Mutations in a minibinder against a glycosyl transferase family 28 domain

The site on this glycosyl transferase family 28 C-terminal domain-containing protein mixes nonpolar helix surfaces with acidic side chains and exposed loop backbone. A binder must cover the nonpolar parts while accommodating the charges and hydrogen-bonding groups beside them. All structures and binding effects described here are computed, not measured.

Target sequence: MIFVTVGTDTHQFDRLIKAMDDLVKKKATKEKVVAQIGNSTYEPKNFEYFRFKPYEEVEELTKKSNFVISHAGAGSIMLALENKKPVIVVPRLKKYDEHVNDHQIEITKELEKQGRILGVYDISELKEKINKVEKMKSKSFPKPRIPGIIENFIKSSF

Starting binder, 64 residues in three helices: SEEEIAEEIRKALLKALVEYINDEDNGGSSRDLMRWHKRVKRILKERGLDSKETIKVVDSFFDF

Structure prediction before any mutation:
Amino acid sequence: MIFVTVGTDTHQFDRLIKAMDDLVKKKATKEKVVAQIGNSTYEPKNFEYFRFKPYEEVEELTKKSNFVISHAGAGSIMLALENKKPVIVVPRLKKYDEHVNDHQIEITKELEKQGRILGVYDISELKEKINKVEKMKSKSFPKPRIPGIIENFIKSSF
Amino acid sequence: SEEEIAEEIRKALLKALVEYINDEDNGGSSRDLMRWHKRVKRILKERGLDSKETIKVVDSFFDF
């Protein structure tokens, strides 16, 4: 199973959902697809979808998947990596009215640089990245000191 | 400006996420990110930095 998620952002991510619908229609993947489409307006015709489920159900779908295709939300990415699932990340773009800004590009580039994810910067790359991910192994994450780092930055900057 | 403050906070969040992912000695979870999200918003409110623009950037960053 492939789990596709666009998160819970108020903006649509029809570009990703349409691309996946076309790939499944063309049998570019043999895996079953289940998608969280959130506030997207396009409703896929070739796979199961839902808009919003509780965290625990999204976690269960992630655990059942062979890999995840996700927008560049930190929560969705971390959930996949924590469960040792390969993740393909497609950043939301402001120019398509998918997000308030283009900050998801930077998140995607940085995490890809760290060797943690596969980034898709042109939707036409999606098929190639799906084929590549079948050969990947996921990595586990260490536990953090992160709340202290954020708090210290805020205190020192503001 | 509120936009400048929101951008600085976003940069700090990204730096912290990268450090979190790369810390070999710690285990992490998406539930830790849920706690971070709440803590960041609480700190912003305490500091009077919780503008609508800033909260929107923070919520978008942590999105599941």
């Amino acid at each position: 199973m492939i789990f596709v998620t666009v998160g819970t952002d108020t903006h649509q991510f029809d570009r990703l959902i349409k691309a996946m619908d076309d790939l499944v229609k063309k049998k570019a993947t043999k895996e079953k697809v289940v998608a969280q489409i959130g506030n997207s307006t396009y409703e896929p015709k070739n796979f199961e979808y839902f808009r919003f489920k509780p965290y625990e159900e999204v976690e269960e779908l992630t655990k059942k998947s062979n890999f995840v295709i996700s927008h560049a939300g930190a929560g969705s990415i971390m959930l996949a990596l924590e469960n040792k699932k390969p993740v393909i990340v497609v950043p939301r773009l402001k120019k398509y009215d998918e997000h308030v800004n283009d900050h998801q590009i930077e998140i995607t580039k940085e995490l890809e640089k760290q060797g943690r994810i596969l980034g898709v910067y042109d939707i036409s790359e999606l098929k190639e990245k799906i084929n590549k991910v079948e050969k990947m192994k996921s990595k586990s994450f260490p536990k953090p000191r992160i709340p202290g780092i954020i708090e210290n930055f805020i205190k020192s900057s503001f | 400006s509120e936009e400048e403050i929101a951008e600085e906070i976003r940069k700090a969040l990204l730096k912290a996420l990268v450090e979190y992912i790369n810390d070999e000695d710690n285990g992490g979870s998406s539930r830790d990110l849920m706690r971070w999200h709440k803590r960041v918003k609480r700190i912003l409110k305490e500091r009077g930095l919780d503008s609508k623009e800033t909260i929107k950037v923070v919520d978008s960053f942590f999105d599941f």

Each variant is made from, and compared with, the best design so far, called the template. Mutations and position numbers refer to the binder, and target residues are identified as such.

With D to E at position 63, the binder is expected to bind about as tightly as the starting design. Both acids lie against target T8 and H71 and hydrogen-bond to the backbone of target T8 and D9, so this loop apparently accommodates either length. The template is unchanged.

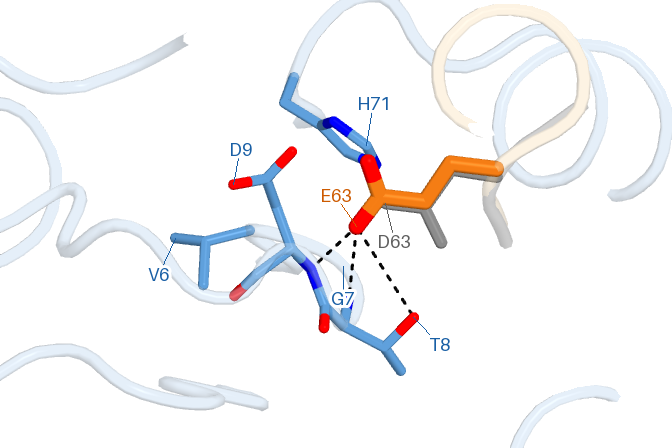
D to E at position 63 near target T8, D9 and H71, with the old side chain gray, the new one orange and target residues blue. Here and below, any dashes link polar atoms that lie close in one sampled model; the text follows the consensus of the predictions, so the two can differ.

Relative to the template, E to D at position 8 with D to P at position 63 is predicted to disfavor complex formation. The variant cannot be placed reliably and is dropped. Binder E8 had rested on target F158, and proline lacks the carboxylate and backbone NH available to binder D63, but either mutation could be responsible.

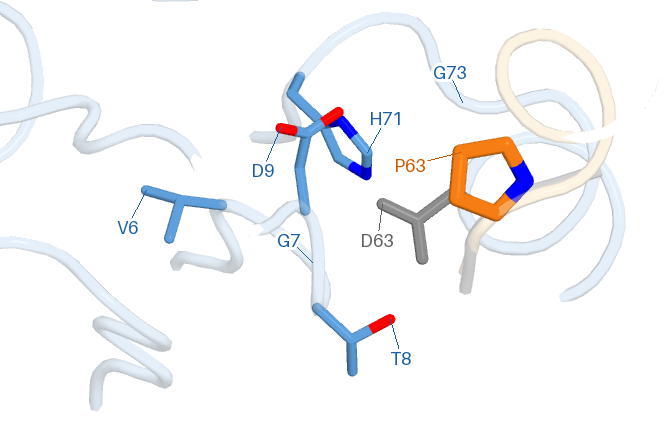
D to P at position 63, with target G7, T8, D9 and H71.

Combining A to G at position 16, N to E at position 26, S to V at position 30 and D to E at position 63 is predicted to roughly preserve affinity. Position 16 loses contact with target I150, and position 26 loses its hydrogen bonds to target K143. The valine gives up side-chain hydrogen bonds but reaches target M78. Gains and losses may cancel, and the template stands.

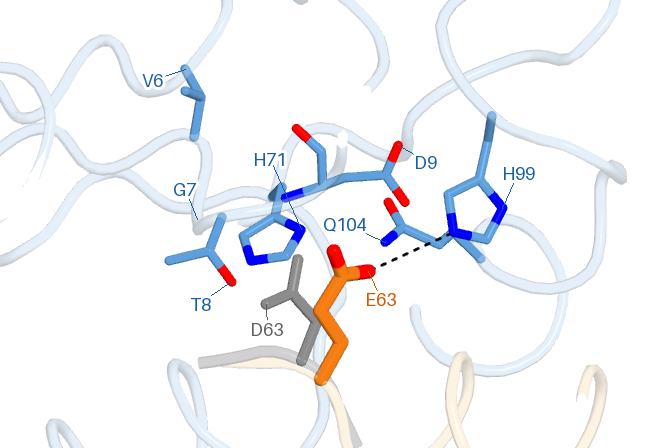
D to E at position 63, with target T8, D9, H71 and H99.

The next variant carries D to E at position 25, G to P at position 28, S to V at position 30 and D to E at position 63; computed affinity increases. The glycine offered only a backbone hydrogen bond to target P142, whereas the proline ring lies against target M78, L81, E82 and F141. This largely nonpolar contact is a plausible cause, although no variant isolates it. Binder E25 only grazes the target. All four mutations enter the template.

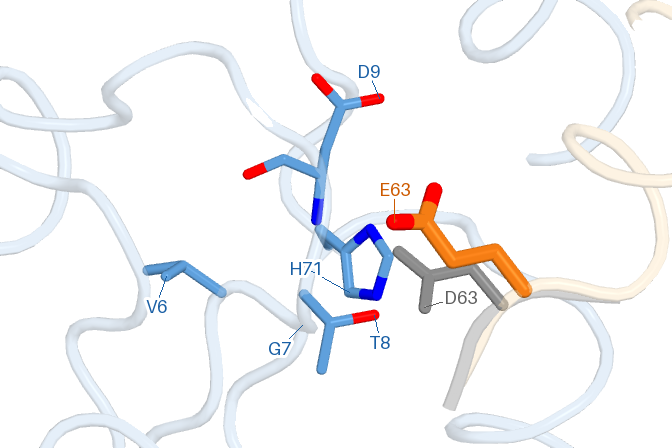
D to E at position 63, with target G7, T8, D9 and H71.

With R to F at position 10, the binder is expected to bind much more tightly. The arginine in the first helix touched target H103 and formed a salt bridge with target E106. The phenylalanine contacts both and also reaches target I107 as the binder shifts. Covering this patch with an aromatic ring appears to be worth more than the ion pair, and the mutation is carried forward.

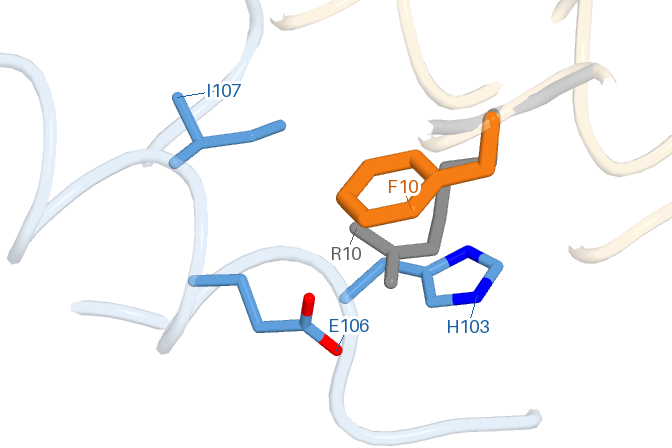
R to F at position 10 beside target H103, E106 and I107, with the old binder laid onto the new pose.

Relative to this template, L to K at position 14 is predicted to strongly disfavor complex formation. The leucine, one helical turn from binder F10, lay across target E106, I107 and E110. The lysine forms a salt bridge with E106 but leaves the other two, and the pose moves. Despite the surrounding acids, nonpolar packing seems to matter more here, and leucine stays.

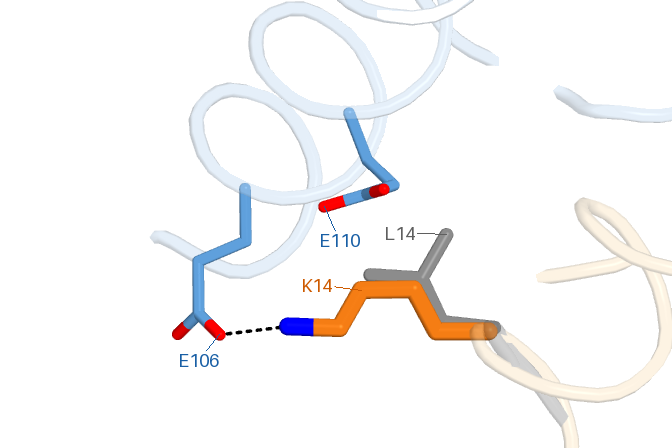
L to K at position 14 beside target E106 and E110, with the old binder laid onto the new pose.

F to L at position 62 with E to Q at position 63 is predicted to reduce affinity sharply. Position 62 loses its backbone hydrogen bond to target G75. The glutamine removes a like-charge pairing with target D9 and hydrogen-bonds to it, but its side chain loses target T8. The two effects cannot be separated, and neither mutation is kept.

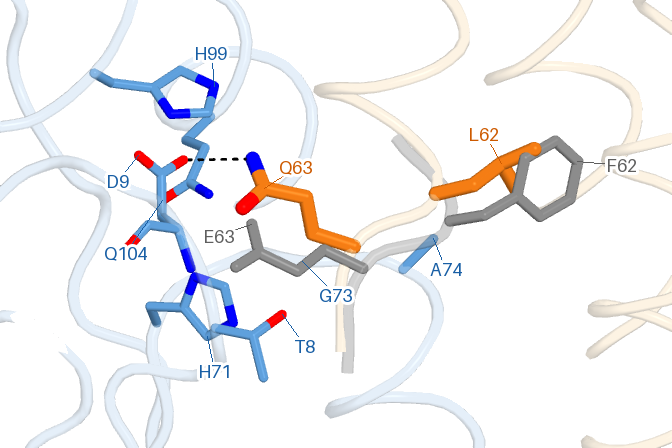
E to Q at position 63 and F to L at position 62, with target T8, D9, H71 and A74.

Another variant carries E to P at position 24, V to T at position 30, V to M at position 57 and E to D at position 63; computed affinity roughly matches the template. The threonine keeps most of the valine's packing and hydrogen-bonds to target Y55 and E82, while the aspartate still engages the target loop at T8. The methionine only brushes target H103, and position 24 had little contact to lose. The template is retained.

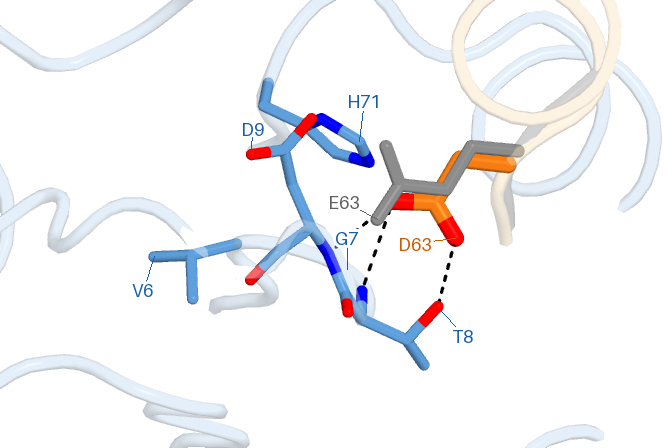
E to D at position 63, with target G7, T8, D9 and H71.

With E to L at position 7 and L to Y at position 14, the binder is expected to bind far less tightly. No dependable pose emerges, and the variant is set aside. Leucine cannot make the hydrogen bond from binder E7 to target H103, and tyrosine may be too bulky against target I107.

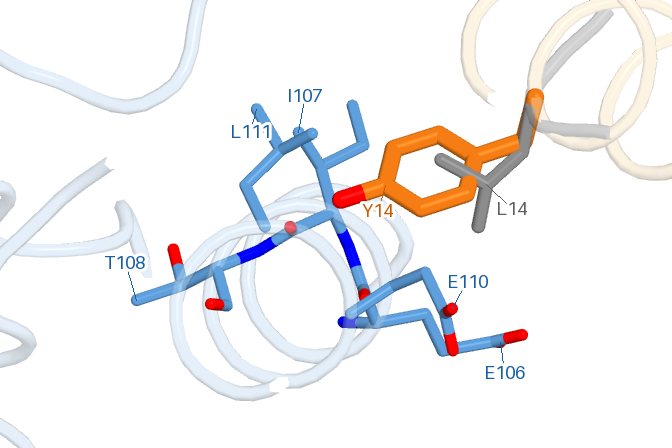
L to Y at position 14 near target E106, I107 and E110, with the variant laid onto the earlier design's pose.

Relative to the template, V to L at position 30 with M to I at position 34 is predicted to strongly disfavor complex formation. The second helix shifts: position 30 loses its packing against target M78, L79 and E82, and position 34 leaves target Y55. Leucine may be too large where serine, valine and threonine fit, though losing the methionine could matter as much. Both are discarded.

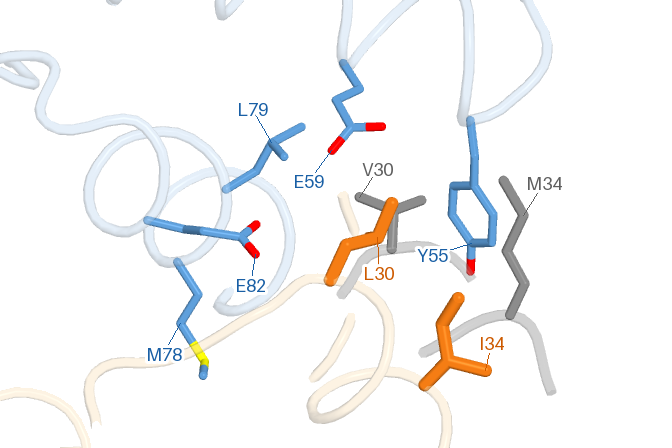
V to L at position 30 and M to I at position 34, with target Y55, M78, L79 and E82.

Combining K to W at position 15, E to L at position 19, I to E at position 21 and L to S at position 33 is predicted to reduce affinity greatly. The pose is uncertain, and the template stands. The first two positions had bordered target F153. The others replace nonpolar side chains that rested on target R116, A74 and M78 with polar ones, a possible but unisolated cause.

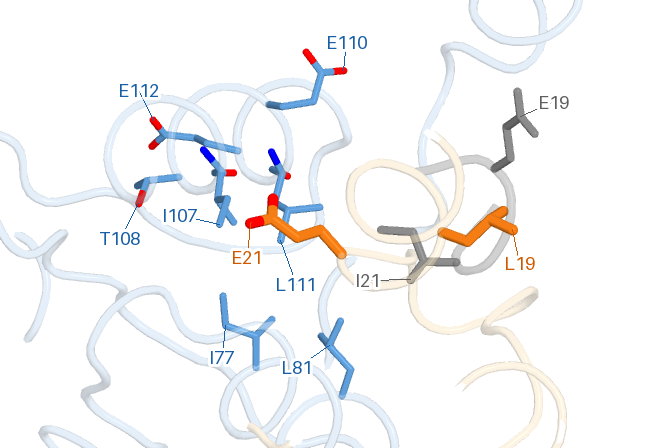
I to E at position 21 and E to L at position 19 near target L81, E110 and L111, with the variant laid onto the earlier design's pose.

A further variant carries F to D at position 10; computed affinity falls steeply. The aspartate touches only target H103, and as the pose moves, binder E7 loses its hydrogen bond to that histidine. A short acid probably both uncovers target I107 and repels target E106. Phenylalanine stays.

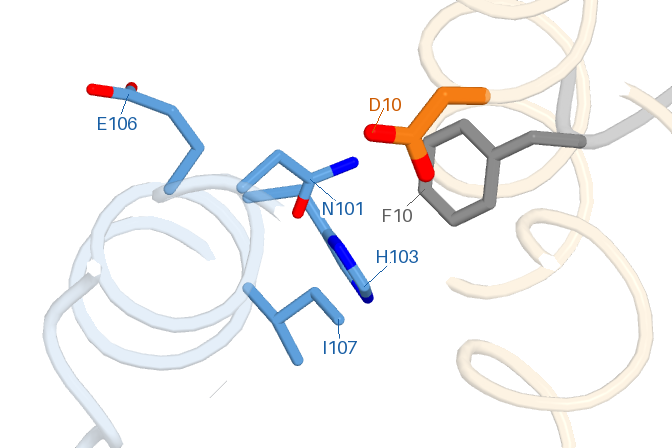
F to D at position 10, with target H103, E106 and I107.

With L to Y at position 14 and K to I at position 15, the binder is expected to bind much less tightly. The variant has no reliable placement and is dropped. Both variants with tyrosine here behave this way, suggesting a poor fit against target I107, although replacing the lysine that lay on target F153 may contribute.

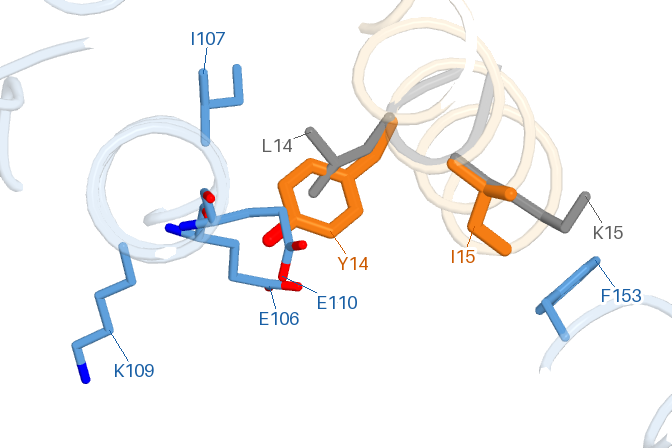
L to Y at position 14 and K to I at position 15 near target I107, E110 and F153, with the variant laid onto the earlier design's pose.

Relative to the template, V to S at position 30 is predicted to leave complex formation essentially unaffected. The serine still touches target M78 and L79 and trades packing on target Y55 and E82 for hydrogen bonds. Valine remains, but it probably does not explain the earlier gain that accompanied binder P28.

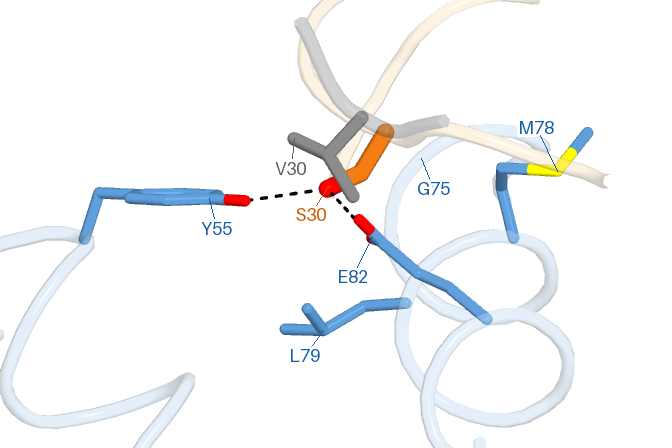
V to S at position 30, with target Y55, M78, L79 and E82.

V to Q at position 18 with F to L at position 62 is predicted to reduce affinity substantially. The glutamine hydrogen-bonds to target E110 but loses the valine's contact with target Q114, and the binder shifts. The leucine again loses the backbone bond to target G75, making it a suspect, though it is never tested alone. Neither is kept.

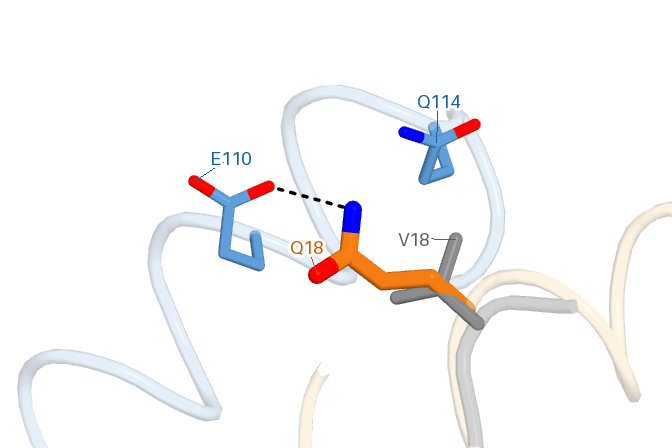
V to Q at position 18 beside target E110 and Q114, with the old binder laid onto the new pose.

The next variant carries L to V at position 33; computed affinity decreases. Leucine spans target A74 and M78, whereas the shorter valine reaches only M78 and the pose adjusts. Reach appears to matter as well as nonpolar character, and leucine is retained.

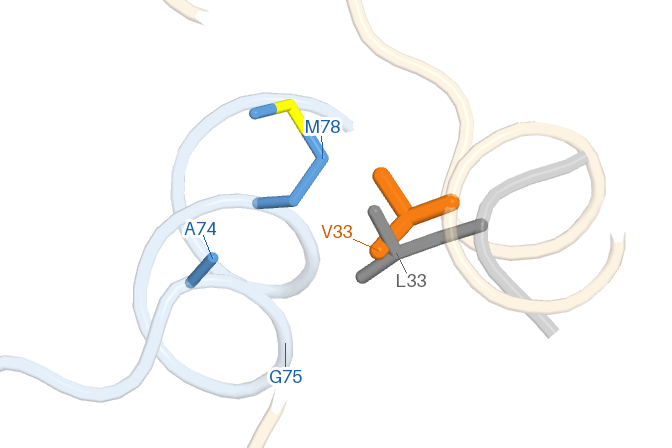
L to V at position 33, with target A74, G75 and M78.

With N to I at position 22, the binder is expected to bind about as tightly. The hydrogen bond to target Q114 disappears, and in a shifted pose the isoleucine only skims target Q114 and R116. That bond seems dispensable, and the template is unchanged.

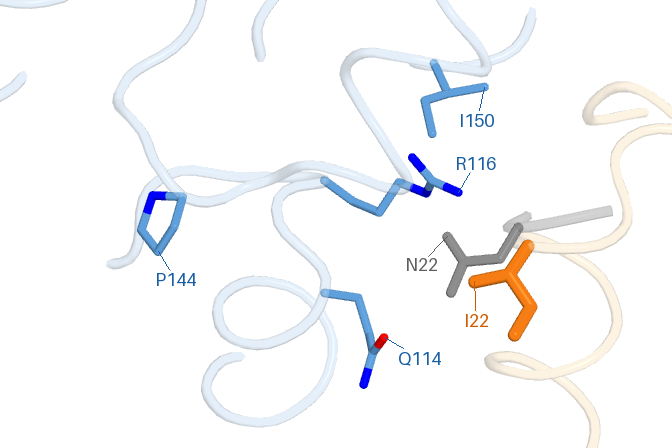
N to I at position 22, with target Q114 and R116.

Relative to the template, Y to I at position 20 with E to V at position 53 is predicted to favor complex formation. The tyrosine lay on target M78, while the isoleucine meets target P144 in a shifted pose. Position 53 makes no lasting target contact with either residue, so the contacts do not clearly explain the gain. Both mutations are kept.

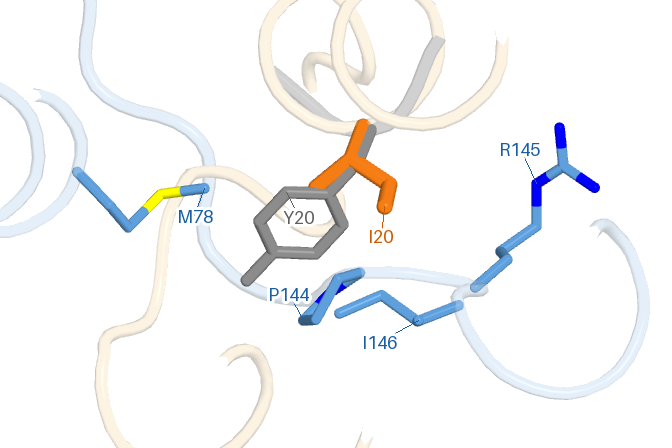
Y to I at position 20 near target M78, P144 and I146, with the old binder laid onto the new pose.

This variant is the best overall and is predicted to bind far more tightly than the start, with a confidently modelled interface. It carries the new binder residues F10, I20, E25, P28, V30, V53 and E63.

Final binder: SEEEIAEEIFKALLKALVEIINDEENGPSVRDLMRWHKRVKRILKERGLDSKVTIKVVDSFFEF

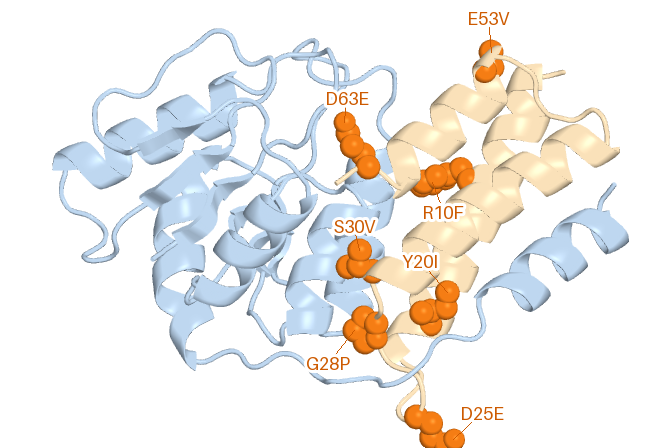
The final complex, with the target pale blue, the binder pale orange and side chains that differ from the start as orange spheres.

For this target, the predictions most clearly favor nonpolar cover around target I107, with an aromatic ring at binder position 10 and leucine at 14. They also favor leucine at 33, long enough to span target A74 and M78, and a small side chain at 30, whether serine, threonine or valine. Proline at 28 and isoleucine at 20 accompany predicted gains, though only alongside other mutations. At the binder's C terminus, the favored designs keep phenylalanine at 62 and either acid at 63, next to the target's loop backbone.

The predictions argue against charged residues at positions 10 and 14, even those that form a salt bridge with target E106, and against shortening position 33. On less direct evidence, they also disfavor tyrosine at 14, leucine at 30 or 62, and proline or glutamine at 63.